# Design review: a nanobody against a Desulfurellales NIL domain protein

The surface under review is a largely helical face of a NIL domain-containing protein from Desulfurellales, where charged and polar side chains mix with aromatic rings. The binder is a 118-residue nanobody. Every structure and binding outcome here comes from prediction, and none from measurement.

Target sequence: MISKKIVLRFPKDIADKPLISDICKKYDLTFNIMKANIFPRKEGVLTLEISGEDKAFYKGIDYLKQNGVELTFVEESIKRNEEKCYHCGFCVAVCPTQALTINDRKTMRVDLYKDRCIACGYCVKVCPVKAMNLENEI

Starting nanobody: QVQLVESGGGLVQPGGSLRLSCVDSRSLVSNSAVNWYRQAPGKERELVAALYIVGVTDYADSVKGRFTISRDNAKNTVYLQMRDLKPEDTAVYYCNLENYVRGRPTPWGQGTQVTVSS

Computed backbone of the complex, before any changes:
Amino acid sequence: MISKKIVLRFPKDIADKPLISDICKKYDLTFNIMKANIFPRKEGVLTLEISGEDKAFYKGIDYLKQNGVELTFVEESIKRNEEKCYHCGFCVAVCPTQALTINDRKTMRVDLYKDRCIACGYCVKVCPVKAMNLENEI
Amino acid sequence: QVQLVESGGGLVQPGGSLRLSCVDSRSLVSNSAVNWYRQAPGKERELVAALYIVGVTDYADSVKGRFTISRDNAKNTVYLQMRDLKPEDTAVYYCNLENYVRGRPTPWGQGTQVTVSS
């Protein structure tokens, strides 16, 4: 059993294919929607948490990829440049899932828990030294 | 029609190494899951290693830690690096590309013989 958060980008020319429904039926996968940005006649972007058996999960991911879906595993996408970060805490204030948080009051260092991230991008926008980054491609 | 050519097999002593290659004349390696199978005399063909499109690998328990699957998309080539070979690894090795969009199985090639003996 595996569960991962994935950003899916659907180019315009595949928007009419029922690809998410397909992977659920073909590979017995389930999902939760974390974020969605869908507009008519434009590429669609979804952040899903997809779950299932380990091999079935990756077969489903391969199915999406072969059908033209661009995929990014959120955990691999979120990065912090440790040389630039000075632990100011701005990102903590905007992180909706506490992927960025301060656990030790003595140091006040900001911890990054990549497994809690949903790729919202708020930390990237507010970081005064541009230490936070989201990579978009697999 | 996909044409896959396996090579790199041979006779090797136990503990030795071989690197198998699989070349795709039609440049499908980068957009297909890649599998290596093997078939020993009198046995069914078995999956040895898989490389998913997204780069994740999976191995049969009997070869974990000894075999490594990889690909070079610029050369349209998939590799199976085999280390610490055992007599039980003796088989014909085949590569295979999966194409989930079309649902058609790729034909099997001739394979490459690997023989591990003292």
């Amino acid at each position: 059993m595996i569960s991962k958060k994935i950003v899916l980008r659907f180019p315009k020319d595949i928007a009419d294919k029922p690809l998410i429904s397909d992977i659920c039926k073909k590979y017995d996968l389930t999902f939760n929607i974390m974020k969605a940005n869908i507009f008519p006649r434009k590429e669609g972007v979804l952040t899903l948490e997809i779950s299932g058996e380990d091999k079935a999960f990756y077969k489903g991911i391969d199915y999406l990829k072969q059908n033209g879906v661009e995929l990014t595993f959120v955990e691999e996408s979120i990065k912090r440049n440790e040389e630039k970060c000075y632990h100011c805490g701005f990102c903590v204030a905007v992180c909706p899932t506490q992927a960025l948080t301060i656990n030790d009051r003595k140091t006040m260092r900001v911890d990054l828990y990549k497994d809690r991230c949903i790729a919202c991008g708020y930390c990237v926008k507010v970081c005064p030294v541009k230490a936070m980054n989201l990579e978009n491609e697999i | 029609q996909v044409q896959l050519v396996e090579s790199g097999g041979g006779l090797v002593q136990p503990g030795g190494s071989l690197r198998l290659s699989c070349v795709d004349s039609r440049s499908l390696v980068s957009n297909s899951a890649v599998n290596w199978y093997r078939q020993a005399p009198g046995k069914e063909r078995e999956l040895v290693a898989a490389l998913y499109i997204v780069g994740v690998t999976d191995y049969a328990d009997s070869v974990k830690g000894r075999f490594t699957i990889s690909r070079d998309n610029a050369k349209n080539t998939v590799y199976l690096q085999m280390r610490d070979l055992k007599p039980e690894d003796t088989a014909v090795y085949y590569c295979n590309l999966e194409n989930y969009v079309r649902g058609r199985p790729t034909p099997w090639g001739q394979g490459t013989q690997v023989t591990v003996s003292s």

Residues are numbered sequentially along each chain, without an antibody numbering scheme. Each trial alters the working design, the best so far, and is compared with it. The starting nanobody has no reliably modelled binding position.

Trial 1. With V to M at position 54 in CDR2 and Y to L at position 100 in CDR3, predicted affinity falls. Neither design docks convincingly, so no contact explains the difference.

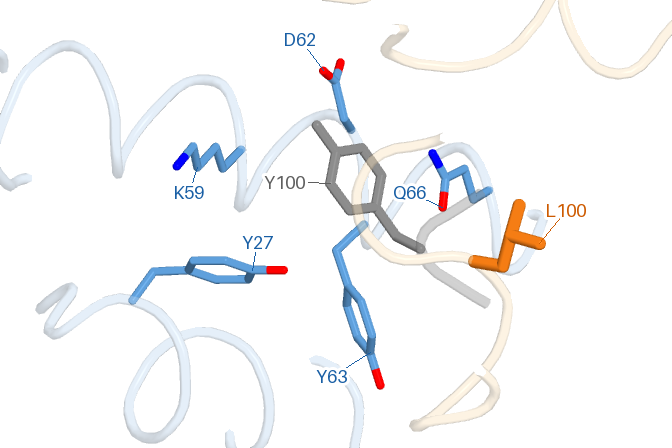
Y to L at position 100 beside target K59, D62, Y63 and Q66, with the old side chain gray, the new one orange and target residues blue. These views use one predicted model apiece and draw its polar contacts as dashes; some don't hold up in repeat predictions, and the text doesn't count them.

Trial 2. Y to D at position 52 in CDR2 and N to D at position 99 in CDR3 make predicted binding weaker. The pair adds two negative charges, but where they would sit is uncertain.

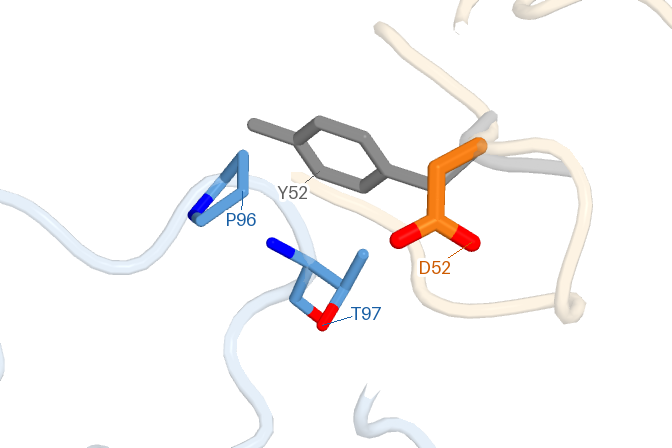
Y to D at position 52 near target P96 and T97, with the old binder laid onto the new pose.

Trial 3. For V to R at position 54 alone, the predicted effect is negative. A long cation replaces a small hydrophobic group, again without a dependable model to interpret.

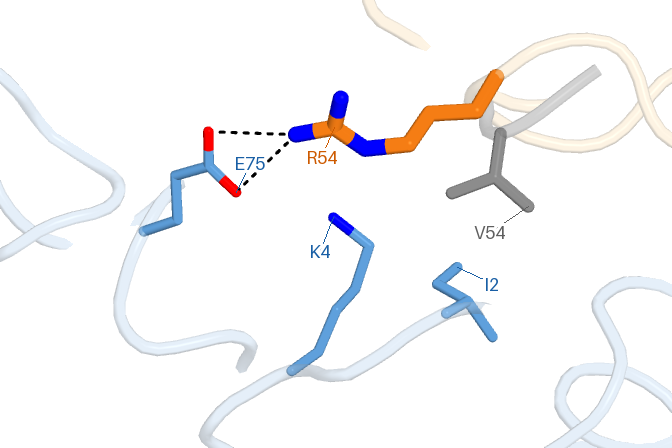
V to R at position 54 near target I2, K4 and E75, with the old binder superimposed on the new pose.

Trial 4. Combining S to V at position 32 in CDR1 with Y to D at position 52 lowers predicted affinity. The placement remains unresolved, and the starting sequence stays the working design.

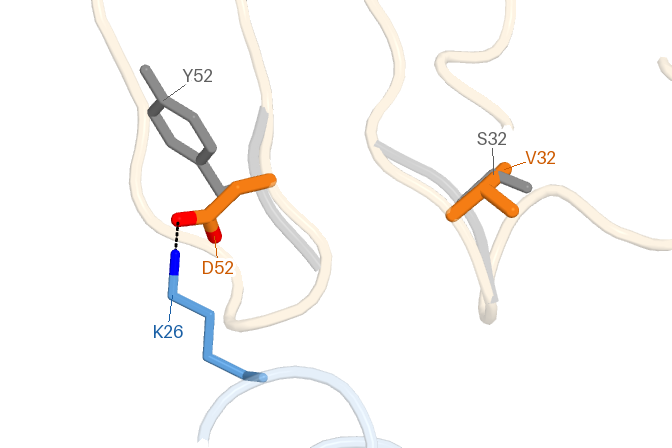
S to V at position 32 and Y to D at position 52 with target K26, the old binder overlaid on the new pose.

Trial 5. With N to T at position 31 in CDR1 and Y to F at position 52, the modelled interface improves. The nanobody now has a credible position: its T31 makes a backbone hydrogen bond to target Q66, and its F52 lies against target Y58, K59 and D62. Losing the hydroxyl may let the ring rest more easily on these side chains, although either substitution could be responsible. Both enter the working design.

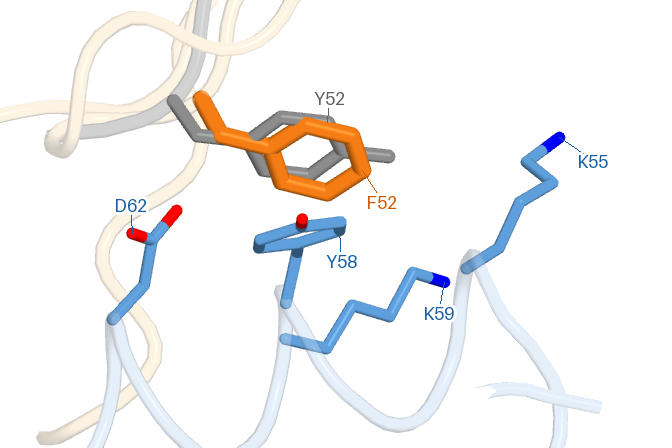
Y to F at position 52 with target K55, Y58, K59 and D62.

Trial 6. Y to R at position 100 leaves predicted affinity about level. Arginine keeps tyrosine's packing on target K59, D62 and Y63 and its backbone hydrogen bond to Q66, but stops packing on Q66. Elsewhere, gains at binder V54 and E98 appear to offset backbone bonds lost at V54 and V101. The working design keeps tyrosine.

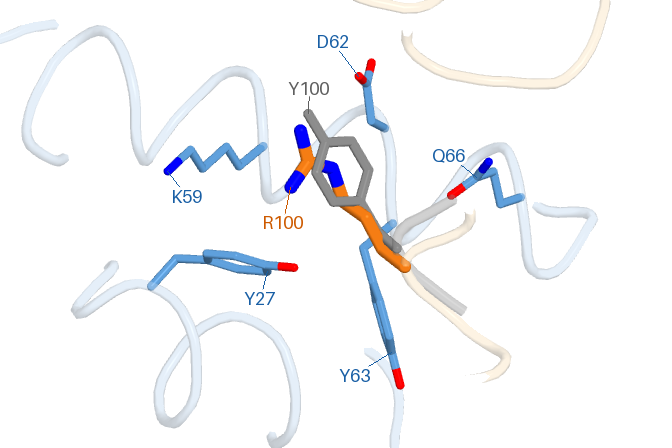
Y to R at position 100 among target Y27, K59, D62, Y63 and Q66.

Trial 7. S to N at position 32 and F to Y at position 52 weaken predicted binding. Binder S32 only grazes target Q66, whereas F52 packs on Y58, K59 and D62, and the variant loses this defined placement. The restored hydroxyl is a plausible cause, but the asparagine cannot be excluded.

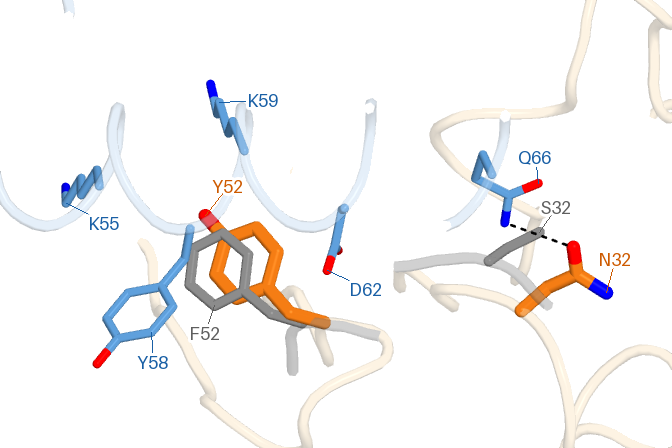
S to N at position 32 and F to Y at position 52 with target Y58, K59, D62 and Q66.

Trial 8. After S to G at position 32 and E to D at position 98 in CDR3, the modelled interface deteriorates. Both original residues merely brush target Q66, so their contacts do not explain why docking becomes uncertain. An effect on loop shape is possible.

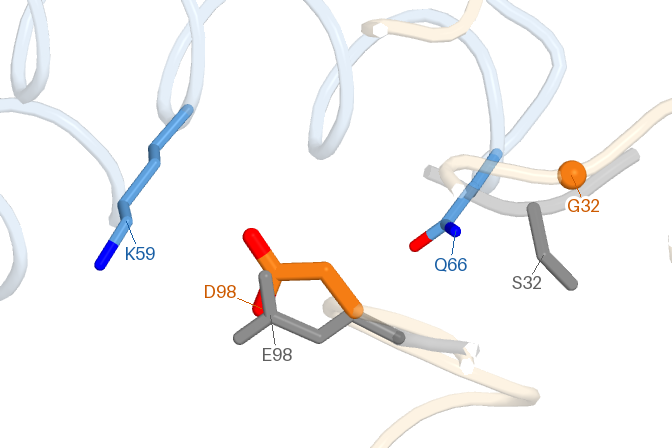
S to G at position 32 and E to D at position 98 near target K59 and Q66.

Trial 9. N to D at position 99 has an essentially neutral predicted effect. Either residue sits at the fringe of target Q66, and neighbouring binder Y100 stops packing on that glutamine. The charge seems tolerated but is not adopted here.

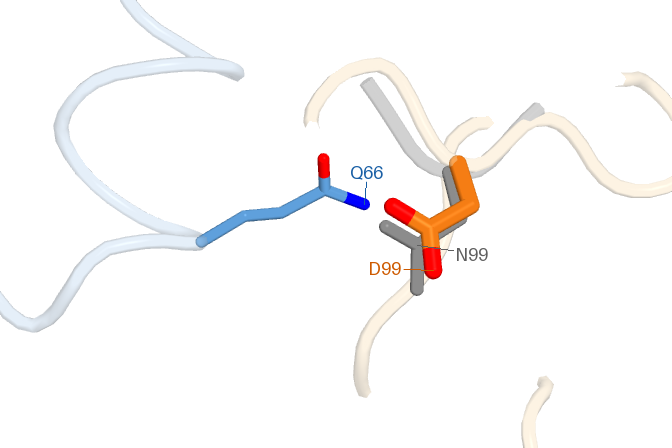
N to D at position 99 beside target Q66.

Trial 10. With I to Y at position 53 and V to F at position 56, both in CDR2, predicted affinity is lower. Binder I53 packs on target D62, K65 and Q66 and makes a backbone hydrogen bond to D62, while V56 rests on Y58. The variant has no trustworthy placement, suggesting that one or both rings are too bulky.

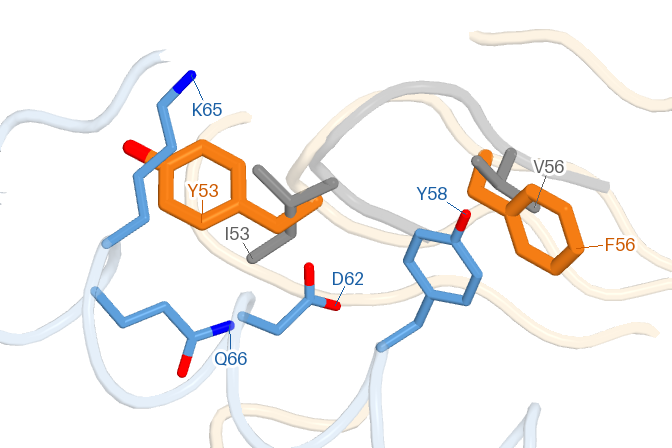
I to Y at position 53 and V to F at position 56 with target Y58, D62, K65 and Q66.

Trial 11. V to R at position 54, now on the trial 5 design, makes predicted affinity fall sharply. Valine packs on target Y58 and I61 and makes a backbone hydrogen bond to D62; with arginine, no settled complex emerges. A long, charged side chain probably suits this hydrophobic patch poorly, especially with target K65 nearby.

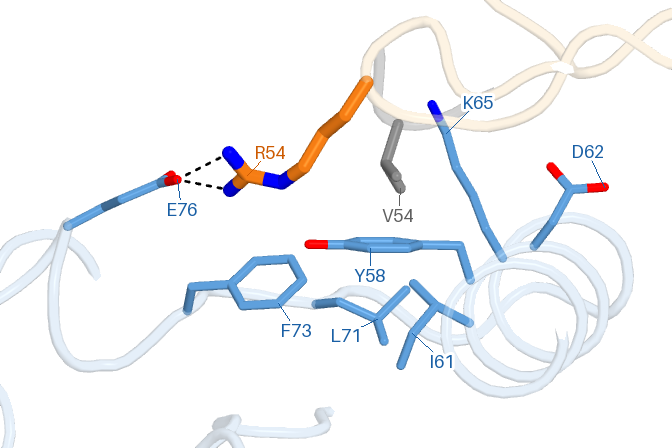
V to R at position 54 with target Y58, I61, D62, K65 and F73.

Trial 12. I to K at position 53 together with E to Q at position 98 has a strongly negative predicted effect. Isoleucine's close fit against target D62, K65 and Q66 gives way to uncertain docking. Lysine could repel target K65, and glutamine removes an acid facing a lysine-rich surface, but the two effects cannot be separated.

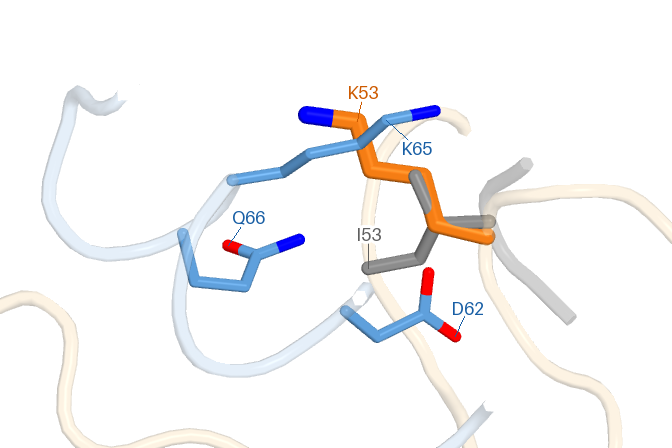
I to K at position 53 with target D62, K65 and Q66.

Trial 13. With F to A at position 52 and E to Q at position 98, predicted binding is much weaker. Alanine cannot replace the ring's coverage of target Y58, K59 and D62, and the placement becomes unreliable. The glutamine is shared with trial 12, however, and could contribute to both losses.

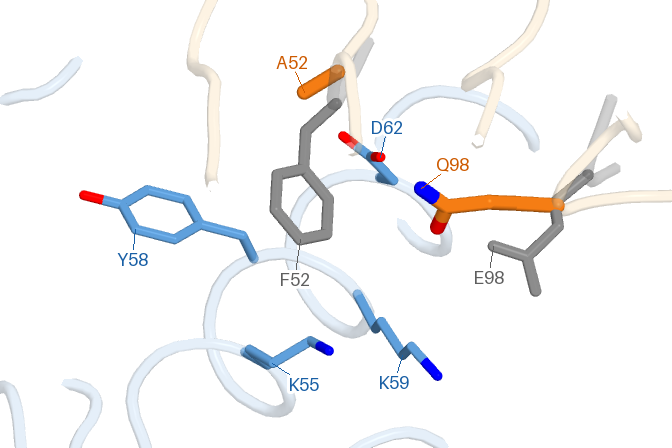
F to A at position 52 and E to Q at position 98 with target Y58, K59 and D62, the variant laid onto the earlier design's pose.

Trial 14. Predicted affinity rises with Y to L at position 100 and G to D at position 103, both in CDR3. Leucine preserves tyrosine's contacts with target K59, D62, Y63 and Q66, while position 103 has no consistent partner before or after. Binder E98 gains a salt bridge to target K59 and a backbone hydrogen bond to Q66, and V54 reaches K65, although binder T31, V54 and V101 lose backbone bonds. The benefit may come from this resettling. Both substitutions are carried forward.

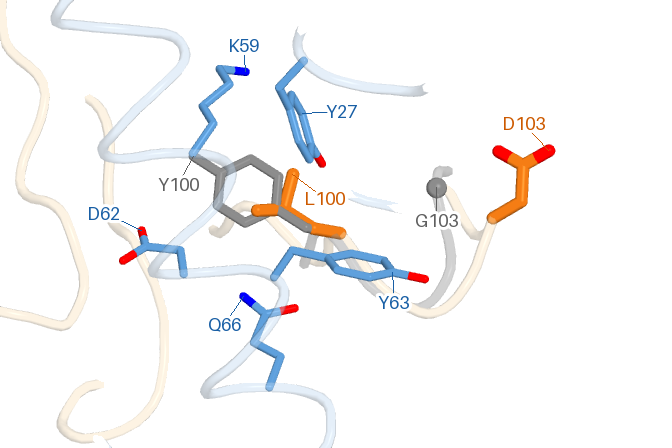
Y to L at position 100 and G to D at position 103 with target K59, D62, Y63 and Q66.

Trial 15. A to P at position 33 in CDR1 strengthens predicted binding. Alanine only skims target D62 and Q66, whereas proline packs on D62. Binder T31 recovers its backbone hydrogen bond to Q66, though L100 stops packing on K59 and Q66. Proline probably adds contact while restraining the loop, and it joins the working design.

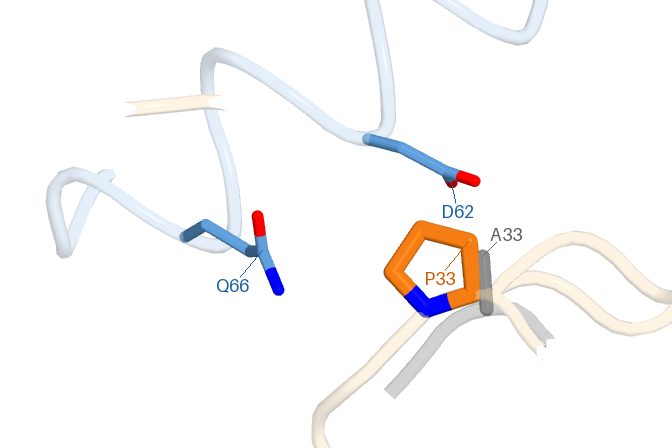
A to P at position 33 beside target D62 and Q66.

Trial 16. For N to D at position 99 with L to R at position 100, the predicted effect is positive. Position 99 stays peripheral. Arginine keeps leucine's packing on target D62 and Y63 and the backbone bond to Q66, and adds a salt bridge to D62. It also packs on target K59, bringing like charges close. Binder D103 now pairs with target K26 and V101 packs on Y63, while the E98 salt bridge and T31 hydrogen bond disappear. D99 and R100 were each neutral in an earlier background, so the gain may depend on their combination or on the intervening substitutions. Both are kept.

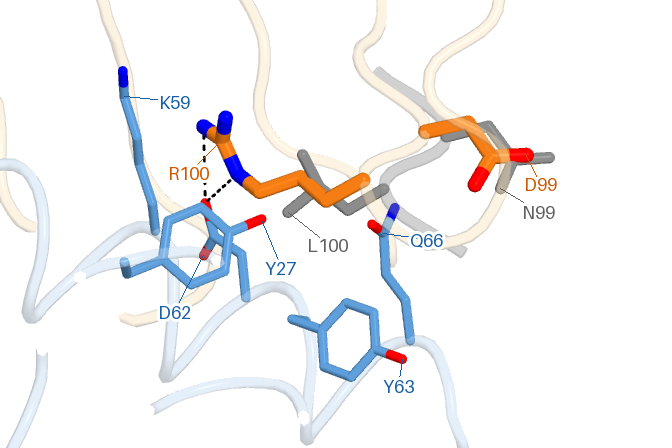
N to D at position 99 and L to R at position 100 with target K59, D62, Y63 and Q66.

Trial 17. With D to R at position 99, the modelled interface deteriorates severely. Aspartate makes only glancing contact with target Q66, so lost contacts at this position cannot explain why the docking becomes unreliable. A bulky cation next to binder R100 may disturb the loop or repel the target's lysines.

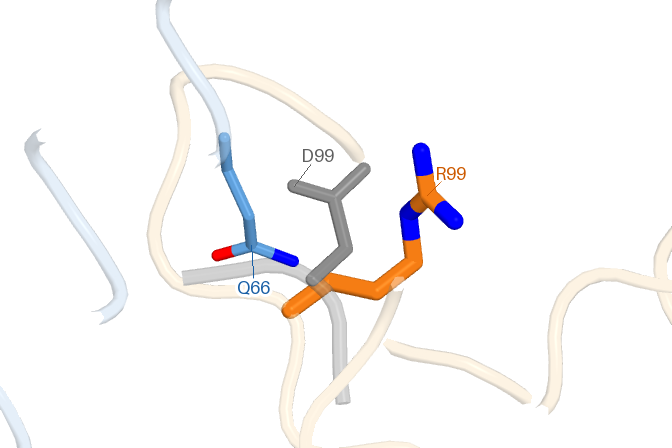
D to R at position 99 near target Q66.

The best design is that of trial 16, which differs from the start by T31, P33, F52, D99, R100 and D103. Its predicted binding is far stronger than the starting nanobody's, though the interface is modelled with only moderate confidence.

Final nanobody: QVQLVESGGGLVQPGGSLRLSCVDSRSLVSTSPVNWYRQAPGKERELVAALFIVGVTDYADSVKGRFTISRDNAKNTVYLQMRDLKPEDTAVYYCNLEDRVRDRPTPWGQGTQVTVSS

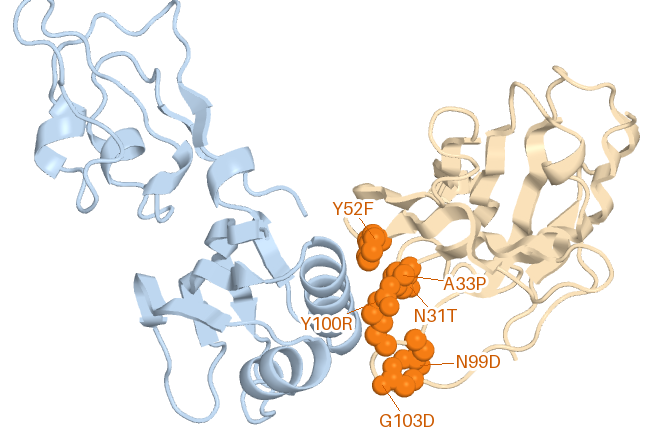
The final complex, with the target pale blue, the binder pale orange and side chains that differ from the start as orange spheres.

The predictions favor a binder that covers the target helix from K55 to Q66, centred on D62. CDR2 supplies hydrophobic packing: phenylalanine at 52 against target Y58, K59 and D62, isoleucine at 53 against D62, K65 and Q66, and valines at 54 and 56 on Y58, with V54 also reaching K65 and F73. Proline at binder position 33 adds contact with target D62.

In CDR3, position 100 accepts tyrosine, leucine or arginine, each making a backbone hydrogen bond to target Q66. Arginine can also pair with D62, while binder V101 covers Y63 and Q66. Acids suit the edges, where binder D58 meets target K55 and D103 meets K26.

The clearest things to avoid are arginine at binder positions 54 and 99. Evidence from paired substitutions also argues, less firmly, against replacing S32, F52 or E98, putting lysine at 53, or placing aromatic rings at 53 and 56.